Nanobody changes against a Halomicroarcula DUF7344 domain-containing protein

Target sequence, possibly one domain of the full protein: MAAQRSEPGPDELPERVVSDFLSADTCRVALSILDERGEPMVVEDLATAVVAARDDVAASDVTDGDRAAVCEELYDEHIPKLTATGVLSYDSMLGTVTLLRRGLVGRGRA

Starting nanobody (VHH) sequence: QVQLQESGGGSVQAGGSLKLSCAASGRIFKIFLFGWFRQAPGQDREFVATINSNGRTKYADSVKGRFTISRDNAKNTGYLQMNSLKPEDTAVYYCAALVRLRGPGGTVQRYWGQGTQVTVSS

This is the structural model for those sequences.
Amino acid sequence: MAAQRSEPGPDELPERVVSDFLSADTCRVALSILDERGEPMVVEDLATAVVAARDDVAASDVTDGDRAAVCEELYDEHIPKLTATGVLSYDSMLGTVTLLRRGLVGRGRA
Amino acid sequence: QVQLQESGGGSVQAGGSLKLSCAASGRIFKIFLFGWFRQAPGQDREFVATINSNGRTKYADSVKGRFTISRDNAKNTGYLQMNSLKPEDTAVYYCAALVRLRGPGGTVQRYWGQGTQVTVSS
């Protein structure tokens, strides 16, 4: 699904690309968490935060299985595309992601 | 622009303890994460532990319950307390830090220390 482009700016991704990222619930929630925190996150901690937000539970109540499933989805489906488009930086030695482009979650509604 | 200086390595008998330090200096705005890695001869460098700016930690399975990572943000220093050491823990231990640099366009970059030898005798 293509999003209507309404935002000027040389640094912005095409609306279609942003809409594609936001169409996956895990990706949308992960980007929202990274934007809110404003700091790099270990991917496993990001996965825990995604499950906690999805299931409306405390991070301490997140099971290893649910965290692992979201971790695999992040690694297999989202991080490669997000790094290739310059949305994230991924550090394979530390297992961390850093958000490079802010405000993406809000753009899909404009 | 950032240097990491490790200390605290050495030789110890199995069952003993060592505490490693990693002092960061230079153009540091914020250290988001300290990490420890190790490399034995003939092997790839392997993850040991990380601690983020909020104090949340992660450990390799092989060291859980024996090693404790910590940090002192006022000193820009990370630590690795190593207890119940085994000959298998013998390696060069490297500090890593994920740092936002001071100044315009300050980016997030990873820095490595020079490594410190830990030798555990049986």

The site on this DUF7344 protein combines nonpolar loop residues (Pro40, Met41, Val42, Met93, Leu94) with strand residues Thr96 and Thr98. It also carries acidic side chains: Glu39 in a loop, Glu44 and Asp45 in a helix, and Asp91 in a strand. The starting binder meets it with all three complementarity-determining loops (CDRs) and with framework residues Phe37 and Trp112.

Every structure here is predicted, and every verdict on binding is computed from those structures rather than measured. Numbering is sequential along each chain and follows no antibody scheme. Each mutant is made from the best design so far, and all changes are in the binder.

1. Phenylalanine 32 to methionine replaces a CDR1 ring that rests against target Glu39 and Pro40. The mutant is predicted to bind far worse. It has no reliable placement on the target, so its contacts are unknown, but a flexible chain may be a poor substitute for a flat ring against proline.

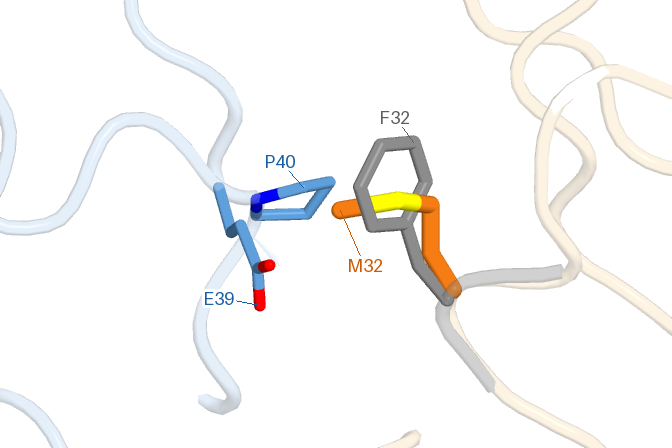
Phenylalanine 32 to methionine, overlaid on the earlier pose, with the old side chain gray, the new one orange, and target Glu39 and Pro40 blue. Only one of the repeated predictions is pictured each time, with dashes for its possible hydrogen bonds; a bond that most other predictions lack is treated as absent in the text.

2. Phenylalanine 32 to tryptophan enlarges the same ring beside target Glu39 and Pro40. This ranks worse, and again the binding pose is uncertain. The loss is smaller than with methionine, which suggests that aromatic character helps but that ring size also matters.

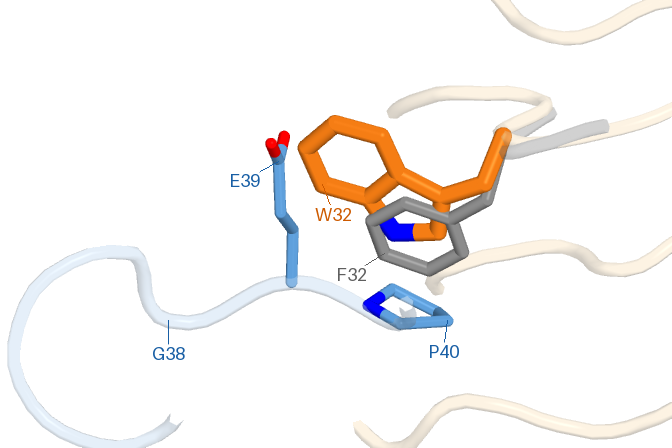
Phenylalanine 32 to tryptophan, beside target Gly38, Glu39 and Pro40.

3. Leucine 33 to phenylalanine alters a CDR1 residue that touches target Leu94. The change is predicted to be neutral and is not kept. The ring reaches target Pro40, Val42 and Thr96 instead of Leu94, while binder Leu98 loses its contact with Thr96. The gains and losses plausibly cancel.

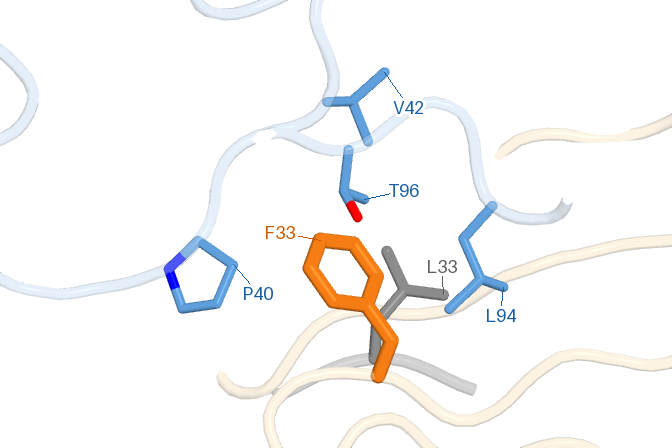
Leucine 33 to phenylalanine, with target Pro40, Val42, Leu94 and Thr96.

4. Leucine 33 to arginine puts a charge where the leucine meets target Leu94. The modelled interaction gets much weaker, and no dependable pose emerges. Since phenylalanine is tolerated here, the likely problem is burying a charged group against a largely nonpolar patch.

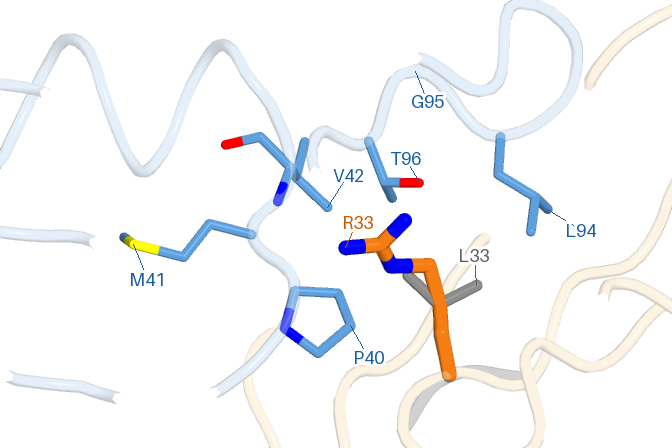
Leucine 33 to arginine, overlaid on the earlier pose near target Pro40, Val42, Leu94 and Thr96.

5. Arginine 56 to threonine shortens a CDR2 residue that lies against target Asp45 and near the like charge of target Arg37. The mutant ranks about the same, so the starting design stays. Thr56 makes no consistent target contact, and relief from charge repulsion may offset the lost packing.

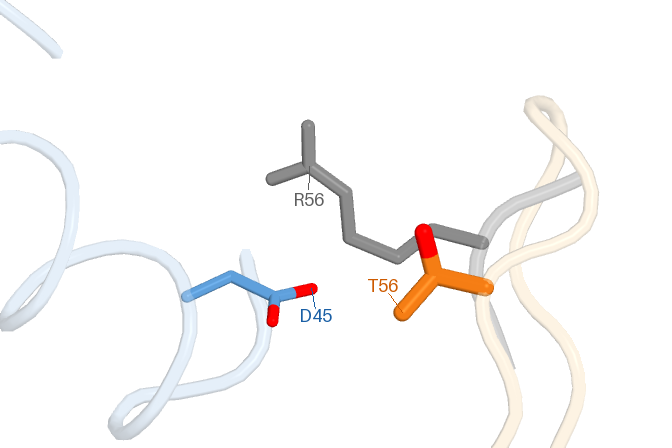
Arginine 56 to threonine, near target Asp45.

6. Valine 108 to tryptophan enlarges a CDR3 residue that only grazes target Pro40 and Thr98. The change is predicted to be beneficial and is carried forward. Trp108 lies against target Glu39, Pro40 and Thr98, and binder Phe32 gains contact with target Met41. The broad indole ring probably covers surface that valine can hardly reach.

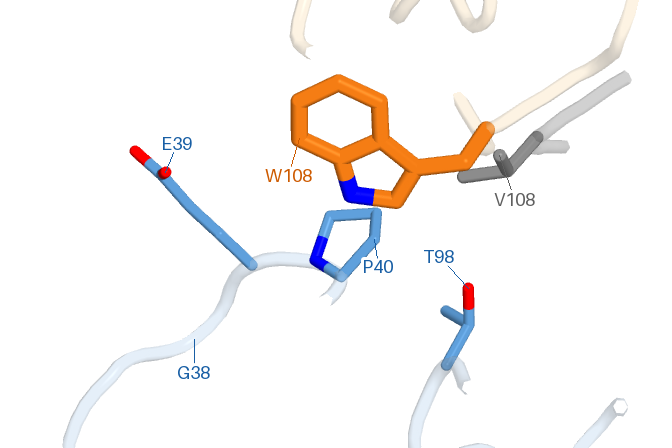
Valine 108 to tryptophan, with target Gly38, Glu39, Pro40 and Thr98.

7. Tryptophan 108 to threonine swaps the ring on target Glu39, Pro40 and Thr98 for a small polar group. This mutant is predicted to bind worse, and Trp108 stays. Thr108 only brushes Pro40, and binder Phe32 loses target Met41. Threonine is close to valine in size, supporting the idea that this position benefits from bulk.

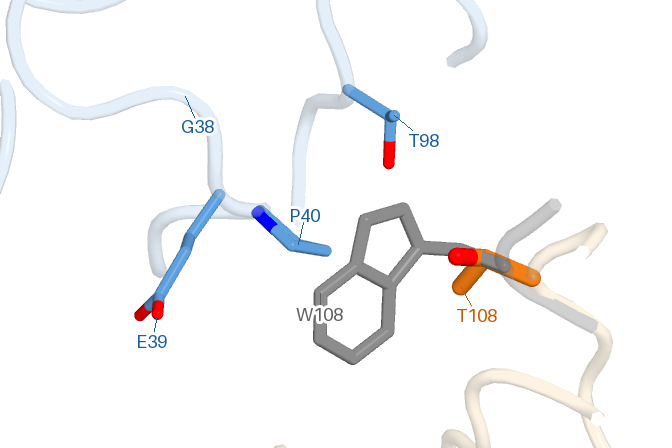
Tryptophan 108 to threonine, with target Gly38, Glu39, Pro40 and Thr98.

8. Three changes come together: phenylalanine 32 to valine, lysine 58 to tyrosine and alanine 96 to isoleucine. Beforehand, Phe32 touches target Pro40 and Met41, Lys58 forms a salt bridge with target Glu44, and Ala96 just reaches target Leu94. The mutant ranks far worse. Val32 meets target Glu39 and Pro40, and Ile96 presses on Leu94. Tyr58 lies along target Val42, Glu44 and Asp45, hydrogen bonding to the Asp45 backbone. Binder Arg100 gains a hydrogen bond to the backbone of target Gly38, but binder Leu98 loses target Thr96, and binder Arg110 no longer packs against target Asp91 and Met93. Losing the ring, the Glu44 salt bridge and some CDR3 packing may outweigh the gains, though no single change can be blamed.

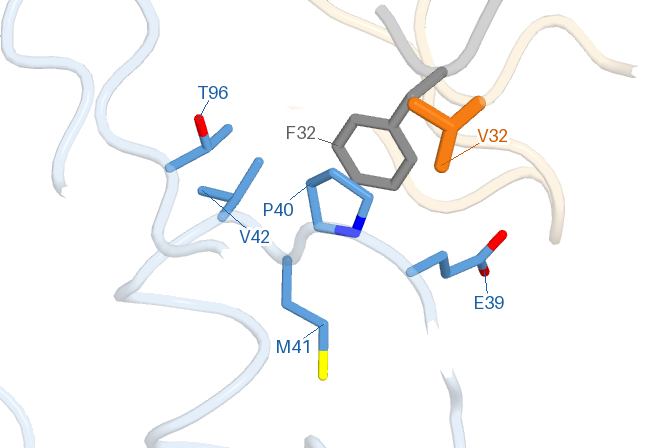
Phenylalanine 32 to valine, with target Glu39, Pro40, Met41, Val42 and Thr96.

9. Leucine 98 to glycine removes a CDR3 side chain that spans target Pro40, Leu94 and Thr96. By the model, this mutant is far less likely to bind, and its pose is unresolved. Leucine links the two target loops, so glycine probably leaves a gap and may also loosen CDR3.

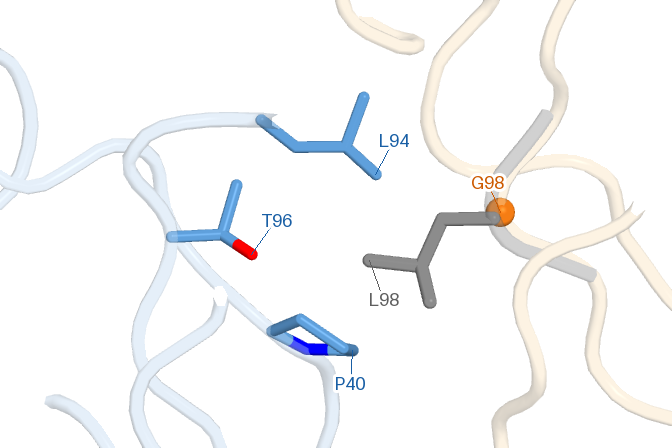
Leucine 98 to glycine, with target Pro40, Leu94 and Thr96.

10. Lysine 58 to arginine keeps the positive charge of the CDR2 residue that pairs with target Glu44. The modelled interaction gets stronger, and Arg58 joins Trp108 in the best design so far. Arginine rests on target Val42, but the salt bridge is no longer seen. Its flat guanidinium group may pack better, although the contacts do not fully explain the gain.

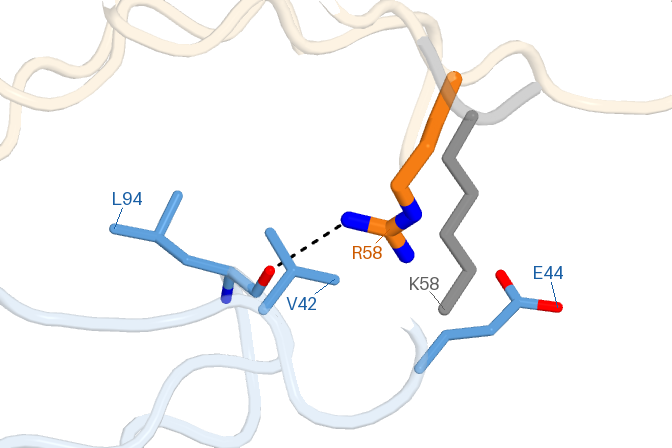
Lysine 58 to arginine, with target Val42, Glu44 and Leu94.

11. This mutant combines lysine 30 to arginine, arginine 58 to asparagine and leucine 98 to proline. Lys30 forms a salt bridge with target Glu39, Arg58 touches target Val42, and Leu98 sits on target Pro40, Leu94 and Thr96. The combination is predicted to be strongly deleterious and gives no trustworthy pose. Proline is a plausible cause, being shorter than leucine and restricting the backbone, but its effect is not isolated.

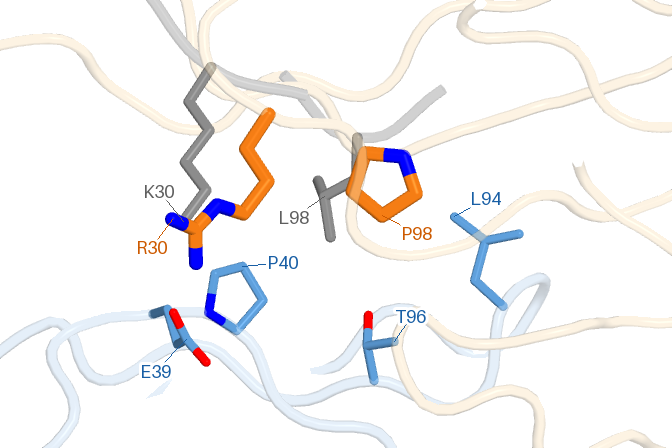
Leucine 98 to proline and lysine 30 to arginine, with target Glu39, Pro40, Leu94 and Thr96.

12. Arginine 110 to glutamate reverses the charge of a CDR3 residue that forms a salt bridge with target Asp91 and lies against Asp91, Met93 and Leu94. Predicted binding is far worse, with no settled pose. Glutamate would likely turn the attraction to Asp91 into repulsion while covering less of the neighbouring loop.

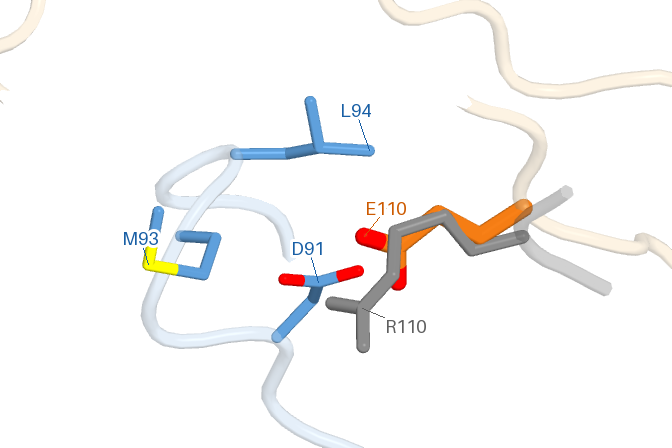
Arginine 110 to glutamate, with target Asp91, Met93 and Leu94.

13. Lysine 30 to glutamate, leucine 98 to isoleucine and arginine 110 to threonine are made together. Lys30 and Arg110 pair with target Glu39 and Asp91 respectively, and Leu98 touches target Pro40, Leu94 and Thr96. The mutant ranks far worse and cannot be placed with confidence. Removing two positive partners of an acidic site is a likely reason, though isoleucine's different branching may contribute.

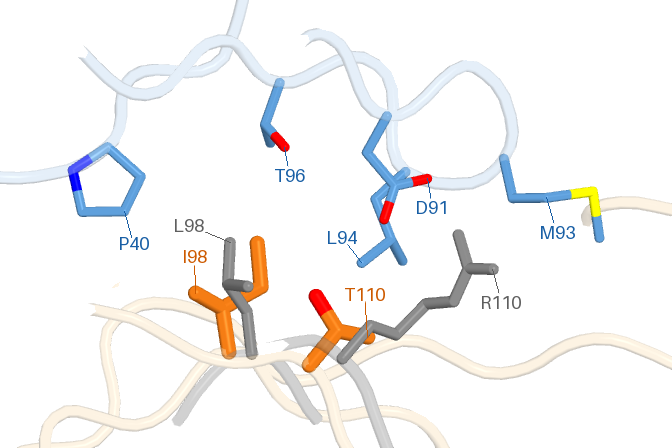
Leucine 98 to isoleucine and arginine 110 to threonine, with target Pro40, Asp91, Met93, Leu94 and Thr96.

14. Leucine 98 to valine shortens the side chain on target Pro40, Leu94 and Thr96 while keeping it nonpolar. The modelled interaction gets weaker. Val98 only skims Pro40 and Leu94 and misses Thr96. The loss is milder than with glycine, consistent with a need for leucine's full reach.

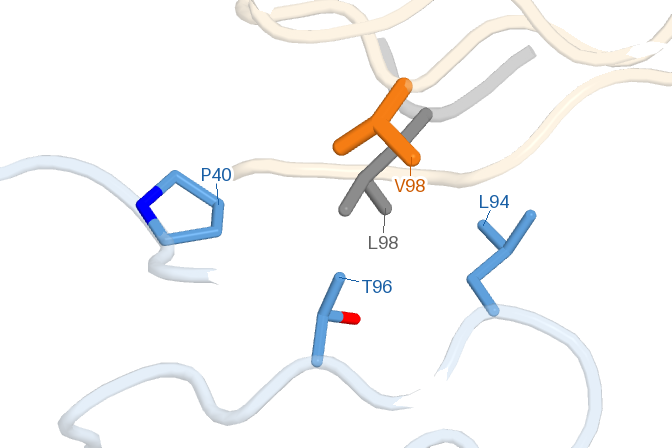
Leucine 98 to valine, with target Pro40, Leu94 and Thr96.

15. Arginine 58 to tyrosine replaces the charged residue on target Val42 with an uncharged ring. The mutant is predicted to bind worse. Tyr58 nevertheless touches target Val42, Glu44 and Asp45 and hydrogen bonds to Asp45. Beside these two acids, positive charge may be worth more than added contact.

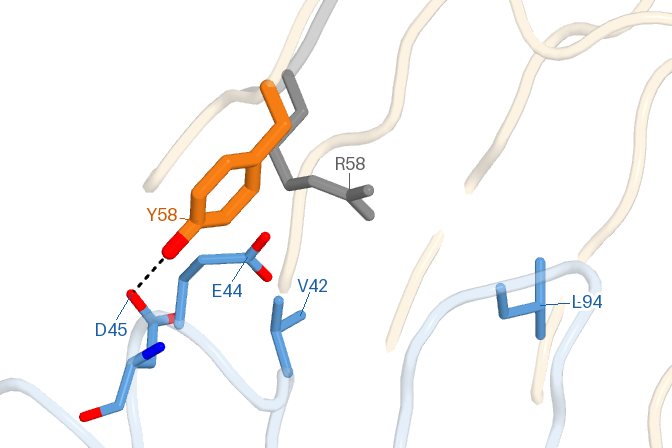
Arginine 58 to tyrosine, with target Val42, Glu44, Asp45 and Leu94.

16. The changes are asparagine 52 to threonine, serine 53 to glycine and leucine 98 to proline. In CDR2, Asn52 hydrogen bonds to target Asp45 and Ser53 now only grazes target Glu39, while Leu98 in CDR3 spans target Pro40, Leu94 and Thr96. By the model, binding becomes far less likely. Thr52 just brushes target Val42, Gly53 has no stable contact, and Pro98 keeps only Leu94. Reduced packing at position 98 fits the earlier mutants, but the lost hydrogen bond may also matter.

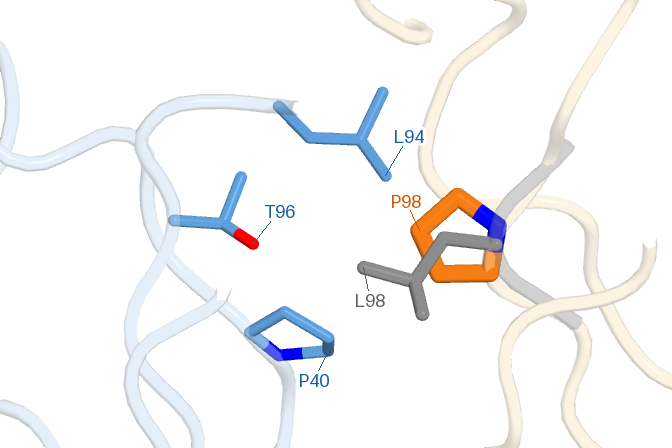
Leucine 98 to proline, with target Pro40, Leu94 and Thr96.

17. The changes are phenylalanine 29 to serine, asparagine 52 to aspartate and arginine 56 to lysine. Phe29 in CDR1 has no consistent target contact, Asn52 hydrogen bonds to target Asp45, and Arg56 by now forms a salt bridge with that same acid. The mutant ranks better, and all three changes are kept. Ser29 makes no stable contact either, Lys56 retains the packing and salt bridge with Asp45, and Asp52 brings a like charge close to it. These contacts do not explain the gain, and no one change can take the credit.

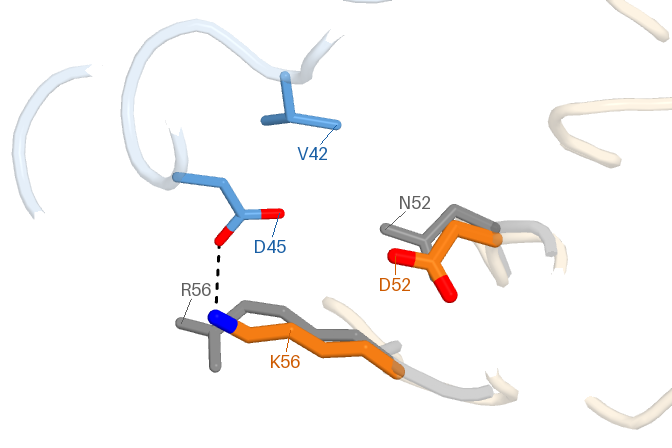
Arginine 56 to lysine and asparagine 52 to aspartate, with target Val42 and Asp45.

18. Glutamine 109 to glutamate adds a negative charge at a CDR3 position with no regular target contact. The change is predicted to be neutral and is not kept. Glu109 also stays clear of the target, which probably explains why the charge is tolerated.

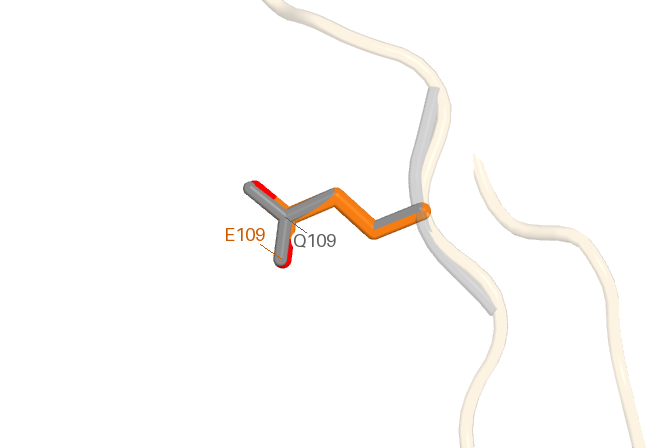
Glutamine 109 to glutamate, with no target residue close enough to be drawn.

19. Arginine 110 to phenylalanine puts a ring in place of the residue that pairs with target Asp91 and lies along target Met93 and Leu94. The mutant is predicted to bind far worse, and no reliable pose is found. Together with the glutamate result, this suggests that the position needs positive charge and that nonpolar bulk cannot substitute.

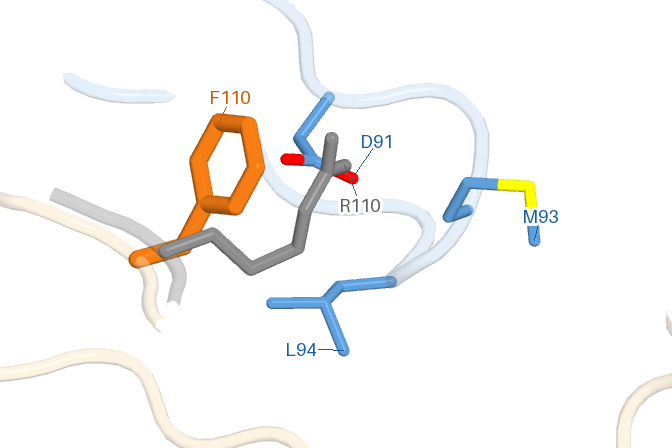
Arginine 110 to phenylalanine, with target Asp91, Met93 and Leu94.

The best design overall is mutant 17, carrying Ser29, Asp52, Lys56, Arg58 and Trp108. It ranks far better than the start, and its interface is predicted with confidence. In this model, binder Arg58 forms salt bridges with target Glu44 and Asp45 as well as touching Val42.

Final sequence: QVQLQESGGGSVQAGGSLKLSCAASGRISKIFLFGWFRQAPGQDREFVATIDSNGKTRYADSVKGRFTISRDNAKNTGYLQMNSLKPEDTAVYYCAALVRLRGPGGTWQRYWGQGTQVTVSS

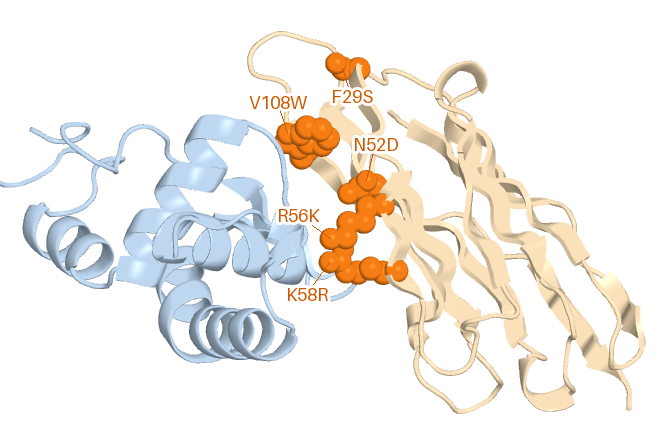
The whole final complex, with the target pale blue, the binder pale orange, and side chains that differ from the start as orange spheres.

The predictions favor a binder that covers the target's Pro40 and Leu94 loops with well-fitted nonpolar side chains. On the binder, that means leucine at 98 to span both loops, phenylalanine at 32 and a large ring such as tryptophan at 108 against Pro40, and leucine or phenylalanine at 33. Binder framework residues Phe37, Arg45 and Trp112 also meet target Met93, though no mutant tests them.

Around this core, the predictions favor positive side chains facing the target's acids, most clearly binder Arg110 at target Asp91 and binder Arg58 near target Glu44 and Asp45. Binder Lys30 pairs with target Glu39 but is never changed alone. Binder Lys56 pairs with target Asp45, although threonine is tolerated there in the starting design.

The changes to avoid, by the model, are shortening binder residue 98 or 108, replacing Phe32 with methionine or tryptophan, placing arginine at 33, and giving up the positive charge at 58 or 110. Added contacts alone do not assure better predicted binding, since the side chain's charge and shape must also suit the surface it meets.